Nanobody variants against 4-hydroxybenzoyl-CoA thioesterase

The starting design was a 119-residue nanobody that did not sit in any reliably modelled position on its target, a 4-hydroxybenzoyl-CoA thioesterase from the Terrabacteria group. Every structure and binding change here was computed, and none was checked by measurement.

Target sequence: MNVTDGHGVVDDANPPFRFRLRTPIEIVDTDLGGIVYYGRYSVLADRGVVAYRRHLGIPALGVDGHYFVVRRMEVDYLSPARFEEAVDVWVRTPEIGRTSHVNEVAINDAETGQPRCRLRVVLVGVAGYEVSRPTRVPEDLAARLRAFEDGTGGG

Starting nanobody: QVQLQESGGGLVQAGGSLRLSCAASGTIPDVGGDGWYRQAPGKQREWVAGIEDDGSTEYADFVKGRFTISRDNAKNTVFLQMNSLKPEDTAVYYCNRLEDGDFYDTGPWGKGTQVTVSS

Computed backbone of the complex, before any changes:
């Protein structure tokens, strides 16, 4: 598998972020005027978060009945992205709670770095697919997140 | 609206102890639990310890056996007894409450209380 083949990379050019996914803006992401629908920024962010988890060895669909669901998403729309442009989707974990953690996402133009969108996503651990009771962030996952964000972990 | 104030931080030598307090005032929600968090410079904010309404407690592995969380319901105050402190425990410590029905939406963080552990 090619390392750049849909996978993100460690890149220290945009601190405090250490991880980015470069992805093109596809026509399905845009409205009739060729700019990204506001709702599609959450999809772009999710692509980045999935790549980030993959890089860290964190299963997307959960392990041992532990899953993450989005509890809250805050979005700032800063400038429009357009069809045939590309964006860098920067992802980091600034907070790790008892049952939740936060992904901060910065979506910037890939060529110029111009900010397109900023997201803060609160993810809550739950048992099974039912959102009935929050469960503790598994300590091994919390440790992986801490190590990566501290700069001590490559993965 | 609930207001939370952390206190009890300070400078201590490694192996020492501190007791942090979190006083709640204002309109206090009927919530399921309270927690302590910390953030060292350049690191993510991380959960440290929690106490549920039924009195059960949980601890992050990096503090287990050294820290004890407790609550005085009559005073709406949560405590963190911190023993055998290490330089790695140096951080700003925050308290927070988990509202019933919310997983992680307790509003803005306060100033916290600084704990500095010298070697």
């Amino acid at each position: 598998m090619n390392v750049t083949d849909g996978h993100g990379v460690v890149d220290d050019a945009n601190p405090p972020f250490r991880f980015r996914l470069r992805t093109p803006i596809e026509i399905v992401d845009t409205d009739l005027g060729g700019i990204v629908y506001y709702g599609r920024y959450s999809v772009l962010a999710d692509r980045g978060v999935v790549a980030y988890r993959r890089h860290l060895g964190i299963p997307a669909l959960g392990v041992d009945g532990h899953y993450f669901v989005v509890r809250r998403m805050e979005v700032d729309y800063l400038s429009p992205a357009r069809f045939e442009e590309a964006v860098d989707v920067w992802v980091r974990t600034p907070e790790i709670g008892r049952t939740s953690h936060v992904n901060e996402v910065a979506i910037n133009d890939a060529e110029t770095g111009q900010p397109r969108c900023r997201l803060r996503v609160v993810l809550v651990g739950v048992a099974g697919y039912e959102v009935s009771r929050p469960t503790r962030v598994p300590e091994d996952l919390a440790a992986r997140l801490r190590a990566f964000e501290d700069g001590t972990g490559g993965g | 609206q609930v207001q939370l104030q952390e206190s009890g931080g300070g400078l201590v030598q490694a192996g020492g102890s501190l007791r942090l307090s979190c006083a709640a005032s204002g309109t206090i929600p009927d919530v399921g639990g309270d927690g302590w968090y910390r953030q060292a410079p350049g690191k993510q904010r991380e959960w440290v310890a929690g106490i549920e309404d039924d009195g059960s407690t949980e601890y992050a592995d990096f503090v287990k056996g050294r820290f004890t969380i407790s609550r005085d319901n009559a005073k709406n105050t949560v405590f963190l007894q911190m023993n055998s402190l290490k330089p790695e425990d140096t951080a700003v410590y925050y308290c927070n409450r988990l509202e019933d029905g919310d997983f992680y939406d307790t509003g803005p963080w306060g100033k916290g209380t600084q704990v500095t552990v010298s070697s």

Numbering is sequential along each chain, without an antibody scheme. Residues are the nanobody's unless marked as the target's. Each variant was built on and compared with the incumbent, the best design up to then.

Under Glu58Ile in CDR2 and Phe103Tyr in CDR3, predicted binding was worse. Neither design had a dependable pose, so contacts could not explain the difference.

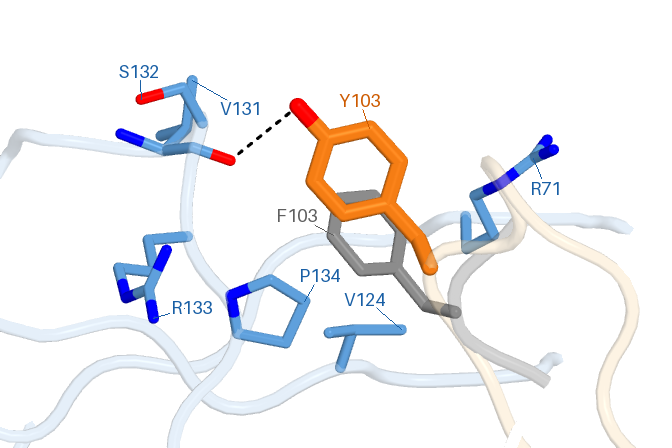
Phe103Tyr near target Arg71 and Pro134, with the old side chain gray, the new one orange and target residues blue. These views use one predicted model apiece and draw its polar contacts as dashes; the text follows the consensus of the predictions, so the two can differ.

The binder was changed by Phe103Pro and Asp105Tyr in CDR3, with essentially no net effect on predicted binding. A pose emerged, but Pro103 only grazed target Glu95 and Ser100, and Tyr105 only brushed target Arg72. The start remained the incumbent.

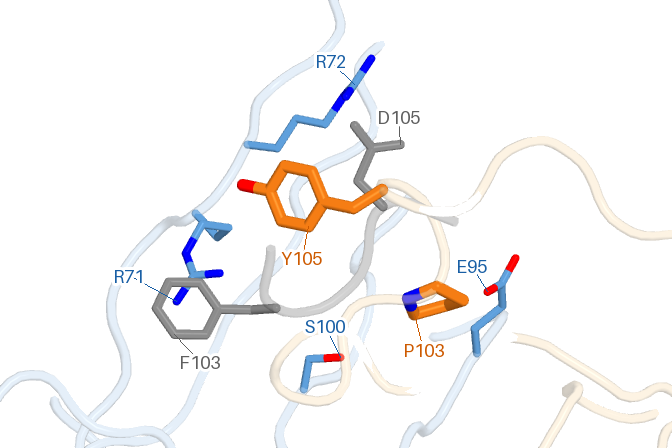
Phe103Pro and Asp105Tyr near target Arg72, Glu95 and Ser100, with the old binder laid onto the new pose.

Once Tyr104Glu and Asp105Glu were introduced, the predicted binding was about as tight as before. Glu104 lay against target Gly97 and Arg98, hydrogen bonding to the target's Arg98 and Thr99 backbone and to its Ser100. Glu105 skimmed target Arg72. The target loop could evidently hold a carboxylate, but the pair was not kept.

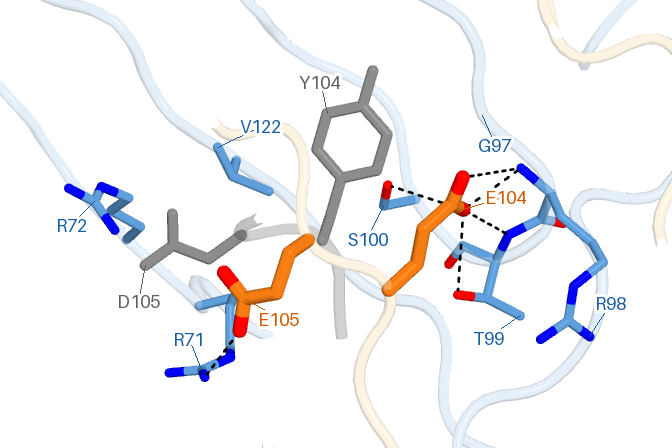
Tyr104Glu and Asp105Glu with target Arg72 and Gly97 through Ser100.

With Glu58Trp and Tyr104Met, modelled binding was worse. No trustworthy pose appeared, leaving the cause open.

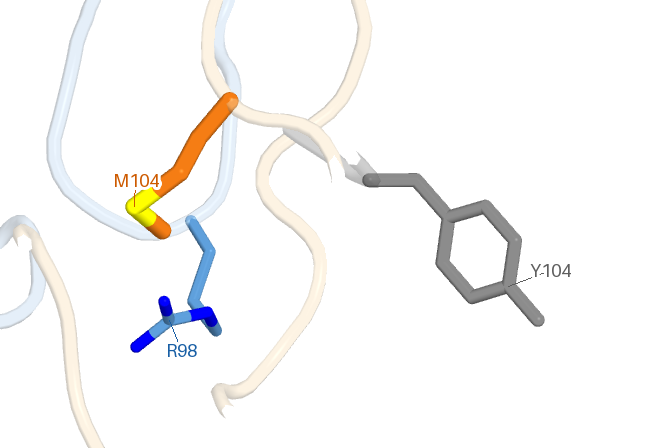
Tyr104Met near target Arg98, with the old binder laid onto the new pose.

Phe103Trp and Tyr104Ile enhanced predicted binding, and this variant became the incumbent. It had a defined pose, with Trp103 against target Arg71, Ser132, Arg133 and Pro134, and Ile104 against target Arg71 and Val122. A broad indole suits proline rings and arginine stems, and isoleucine suits valine, so either or both may have helped.

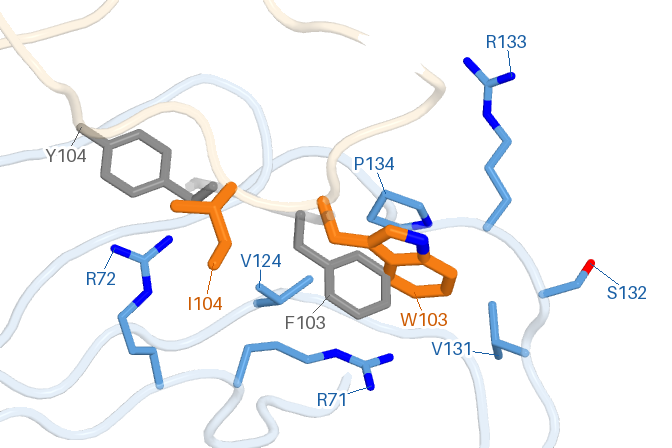
Phe103Trp and Tyr104Ile near target Arg71 and Ser132 through Pro134.

After Tyr59Val in CDR2 and Thr106Ile in CDR3, the nanobody was a weaker predicted binder. Tyr59 had only brushed target Arg136, whereas Thr106 had rested on target Glu95 and Val102 and hydrogen bonded through its backbone to target Arg120. The pose became uncertain, perhaps because that partly polar spot suited threonine's size and hydroxyl.

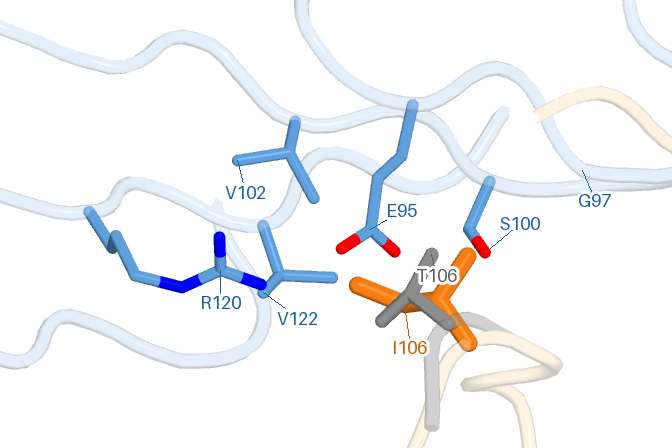
Thr106Ile near target Glu95, Val102 and Arg120.

Under Glu52Tyr in CDR2, Trp103Phe and Thr106Asp, computed binding was worse. The replacements removed Glu52's salt bridge to target Arg98, shrank the ring at 103 and put an acid where threonine had touched target Glu95. Any of these could have cost the design its settled pose.

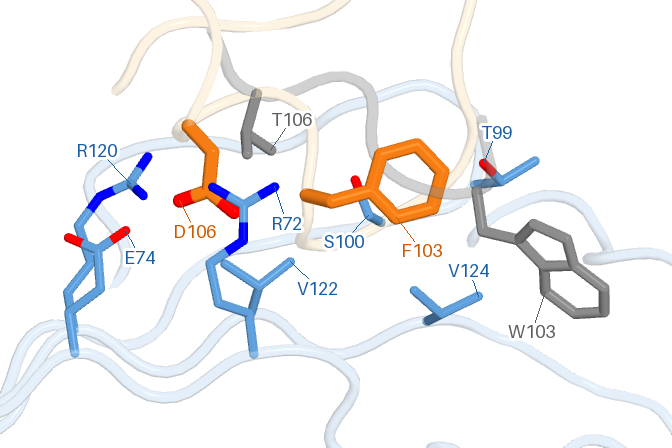
Trp103Phe and Thr106Asp near target Arg120 and Val124, with the variant laid onto the earlier pose.

Leu98Ile and Asp105Leu, both in CDR3, impaired predicted binding and left no reliable pose. Leu98 had hardly touched target Arg98. Asp105, however, had nestled against target Gly97 and Arg98, hydrogen bonding to the target's Arg98 and Thr99 backbone and its Ser100. Leucine's side chain cannot accept hydrogen bonds, making it the likelier cause.

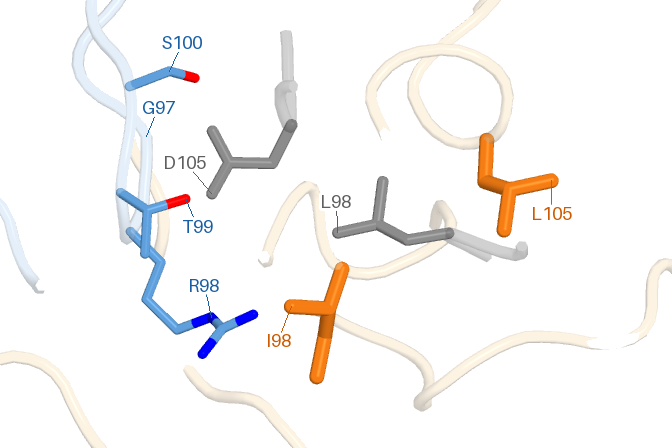
Asp105Leu and Leu98Ile by target Gly97 through Ser100, with the variant laid onto the earlier pose.

With Tyr59Trp and the CDR3 replacement Glu99Asp, the nanobody became a tighter predicted binder and the new incumbent. Position 59 went from brushing target Arg136 to hydrogen bonding with it through the backbone. Asp99 lightly touched target Pro134, where Glu99 had lacked a steady partner. Elsewhere, Asp102 gained a backbone hydrogen bond to target Arg71 and a salt bridge to target Arg72, and Thr106 a hydrogen bond to target Ser100. The benefit may therefore have been largely indirect.

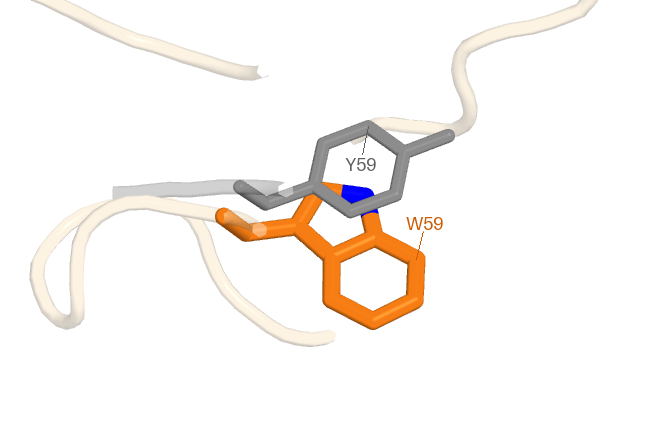
Tyr59Trp, with no target residue close enough to be drawn.

Under Asp102Ile and Asp105Val, predicted binding was far worse, with no dependable pose. Neither hydrocarbon side chain could replace Asp102's salt bridge to target Arg72 or Asp105's hydrogen bonds to the target loop, which plausibly explained the drop.

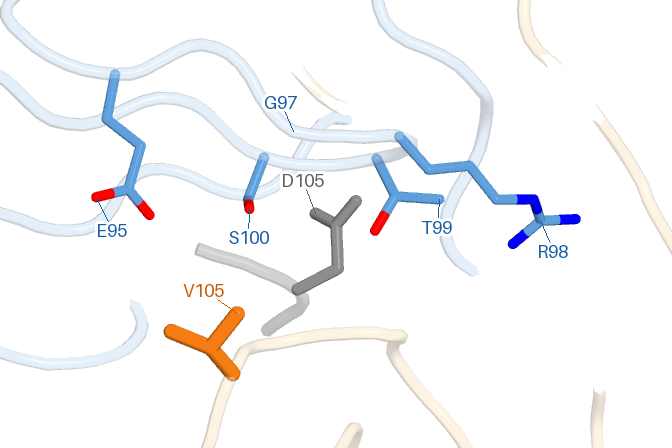
Asp105Val beside target Gly97 through Ser100.

Asp99Ile and Asp105Leu brought a large impairment in modelled binding, and the pose was lost. Asp99 had made only a glancing contact with target Pro134, so suspicion again fell mainly on the loop-binding carboxylate at 105.

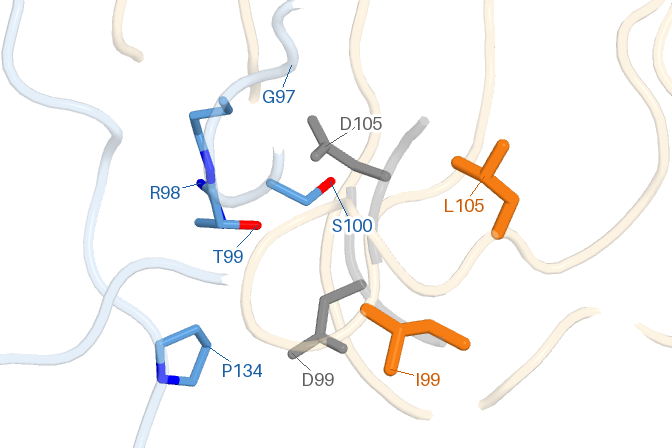
Asp105Leu and Asp99Ile near target Gly97 through Ser100 and Pro134, with the variant laid onto the earlier pose.

Once Asp99Ser and Asp105Ser were introduced, the nanobody was a much weaker predicted binder, again without a settled pose. Serine is polar, but it is shorter than aspartate and uncharged. A hydroxyl was perhaps a poor substitute opposite the target loop's backbone NH groups.

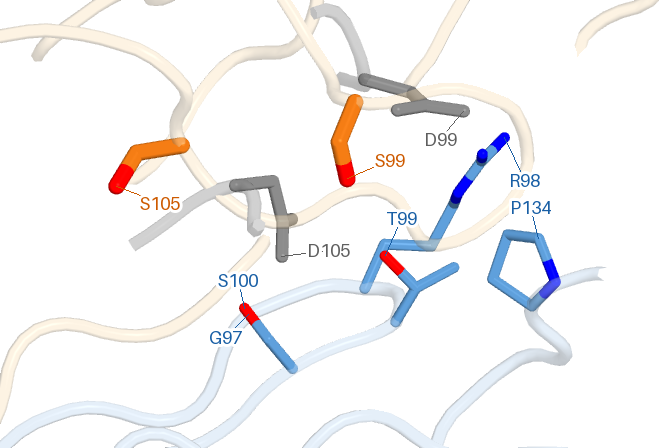
Asp105Ser and Asp99Ser near target Gly97 through Ser100 and Pro134, with the variant laid onto the earlier pose.

With Asp99Asn, Trp103Met and Thr106Leu, computed binding was far worse and the pose uncertain. Trp103 had covered target Val124, Val126 and Val131 through Pro134, a surface that flexible methionine would probably fill less well. Leucine lacked Thr106's hydroxyl for target Ser100, and asparagine removed a charge. Their shares of the loss could not be separated.

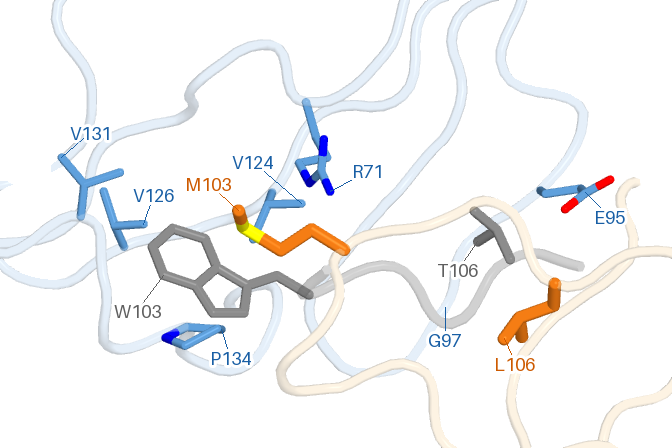
Trp103Met and Thr106Leu near target Glu95, Val124, Val126, Val131 and Pro134.

The binder was changed by Trp59Gln and Ile104Asp, and predicted binding fell sharply. Gln59 only grazed target Arg136, losing the backbone hydrogen bond, and Thr106 lost its bond to target Ser100. Ile104 had packed against target Arg71, Arg72 and Val122. Asp104 formed a salt bridge with that Arg72 but still lay on the valine, where shielding a charge may have cost more than the bridge returned.

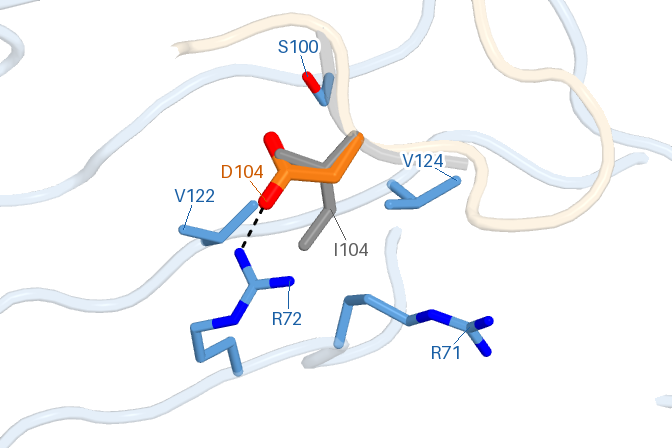
Ile104Asp among target Arg71, Arg72 and Val122.

After Trp103Tyr and Asp105Ser, the nanobody was expected to bind far more weakly, and no reliable pose remained. A smaller ring for the target's valine and proline patch came together with loss of the loop-binding carboxylate, so either could have been responsible.

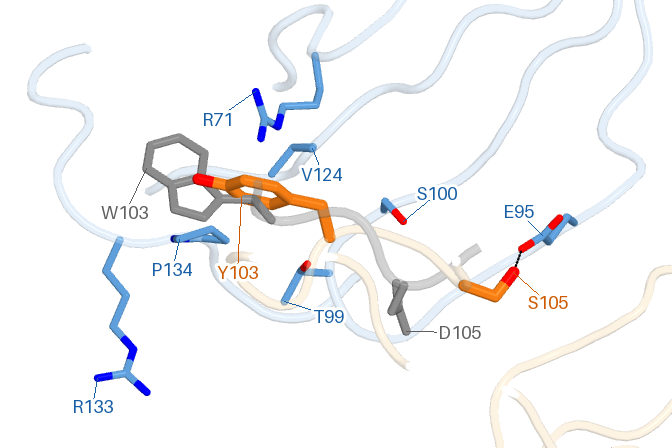
Trp103Tyr and Asp105Ser near target Thr99, Ser100, Val124 and Pro134.

Under Glu52Asp, Glu58Asp and Ile104Gly, predicted binding was better, and this variant became the incumbent. The shorter acids kept their salt bridges, Asp52 to target Arg98 and Asp58 to target Arg98 and Arg136. Gly104 gave up isoleucine's packing and only skimmed target Ser100, Val122 and Val124.

CDR3 contacts also shifted. Asp102 let go of target Arg71 and Arg72, and Trp103 lost a backbone hydrogen bond to target Thr99. Asp99 now lay against target Gly97 and Arg98 and hydrogen bonded to the loop backbone, taking the role Asp105 had held. Glycine's flexibility may have allowed this, though it was not tested alone.

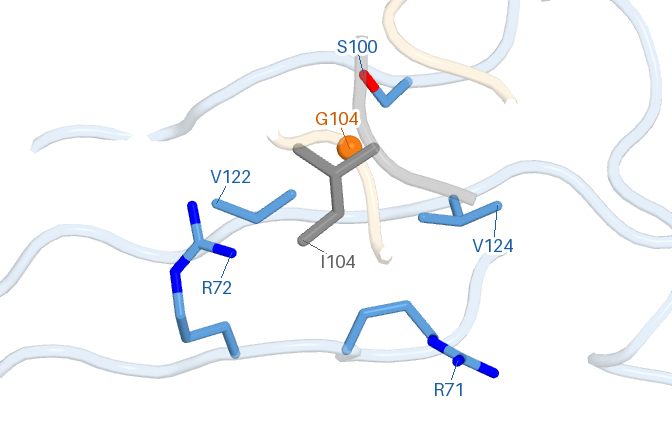
Ile104Gly near target Ser100, Val122 and Val124.

Asp52Ser, Leu98Val and Asp105Glu greatly impaired predicted binding. Ser52 lost the salt bridge to target Arg98, and Val98 lost leucine's packing against the same arginine. Asp99 also lost a hydrogen bond to the target's Ser100 backbone, and Asp100 one to target Thr99. Glu105 packed against target Arg71 and Arg72, where Asp105 had only brushed the latter, but this apparently could not offset the loosened hold on the loop.

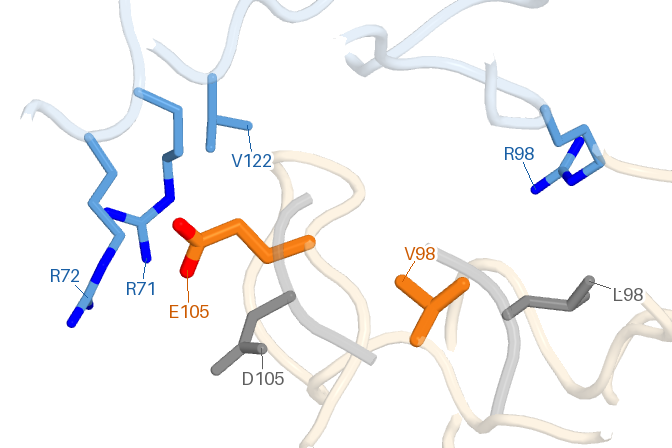
Asp105Glu and Leu98Val with target Arg71, Arg72, Arg98 and Val122.

The best design overall carried Glu52Asp, Glu58Asp, Tyr59Trp, Glu99Asp, Phe103Trp and Tyr104Gly. Its predicted binding was far better than the start's, with moderate confidence in the modelled interface.

Final nanobody: QVQLQESGGGLVQAGGSLRLSCAASGTIPDVGGDGWYRQAPGKQREWVAGIDDDGSTDWADFVKGRFTISRDNAKNTVFLQMNSLKPEDTAVYYCNRLDDGDWGDTGPWGKGTQVTVSS

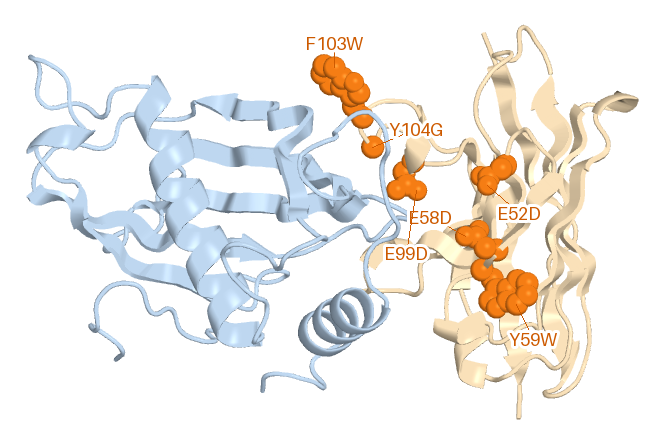
The final complex, with the target pale blue, the binder pale orange and side chains that differ from the start as orange spheres.

The predictions favored a binder built around the target's Gly97 to Ser100 loop. Target Arg98 drew salt bridges from Asp52, Asp58 and Asp100, plus packing from Leu98 and Trp47, while Asp58 also paired with target Arg136. The loop backbone and target Ser100 favored a carboxylate, supplied first by Asp105 and finally by Asp99.

The unchanged framework carried much of the rest. Arg45 and Trp47 made backbone hydrogen bonds along target Pro94 and Ile96, and target Arg146 took a salt bridge from Glu46 and packing from Phe62. In CDR3, the models favored tryptophan at 103, finally resting on target Arg71, and accepted isoleucine or glycine at 104.

The predictions argued against exchanging the loop-binding or Arg98-binding acids for neutral residues, shrinking Trp103, replacing Thr106, or placing a charge against target Val122. Every variant combined replacements, so these preferences for single positions remained inferences.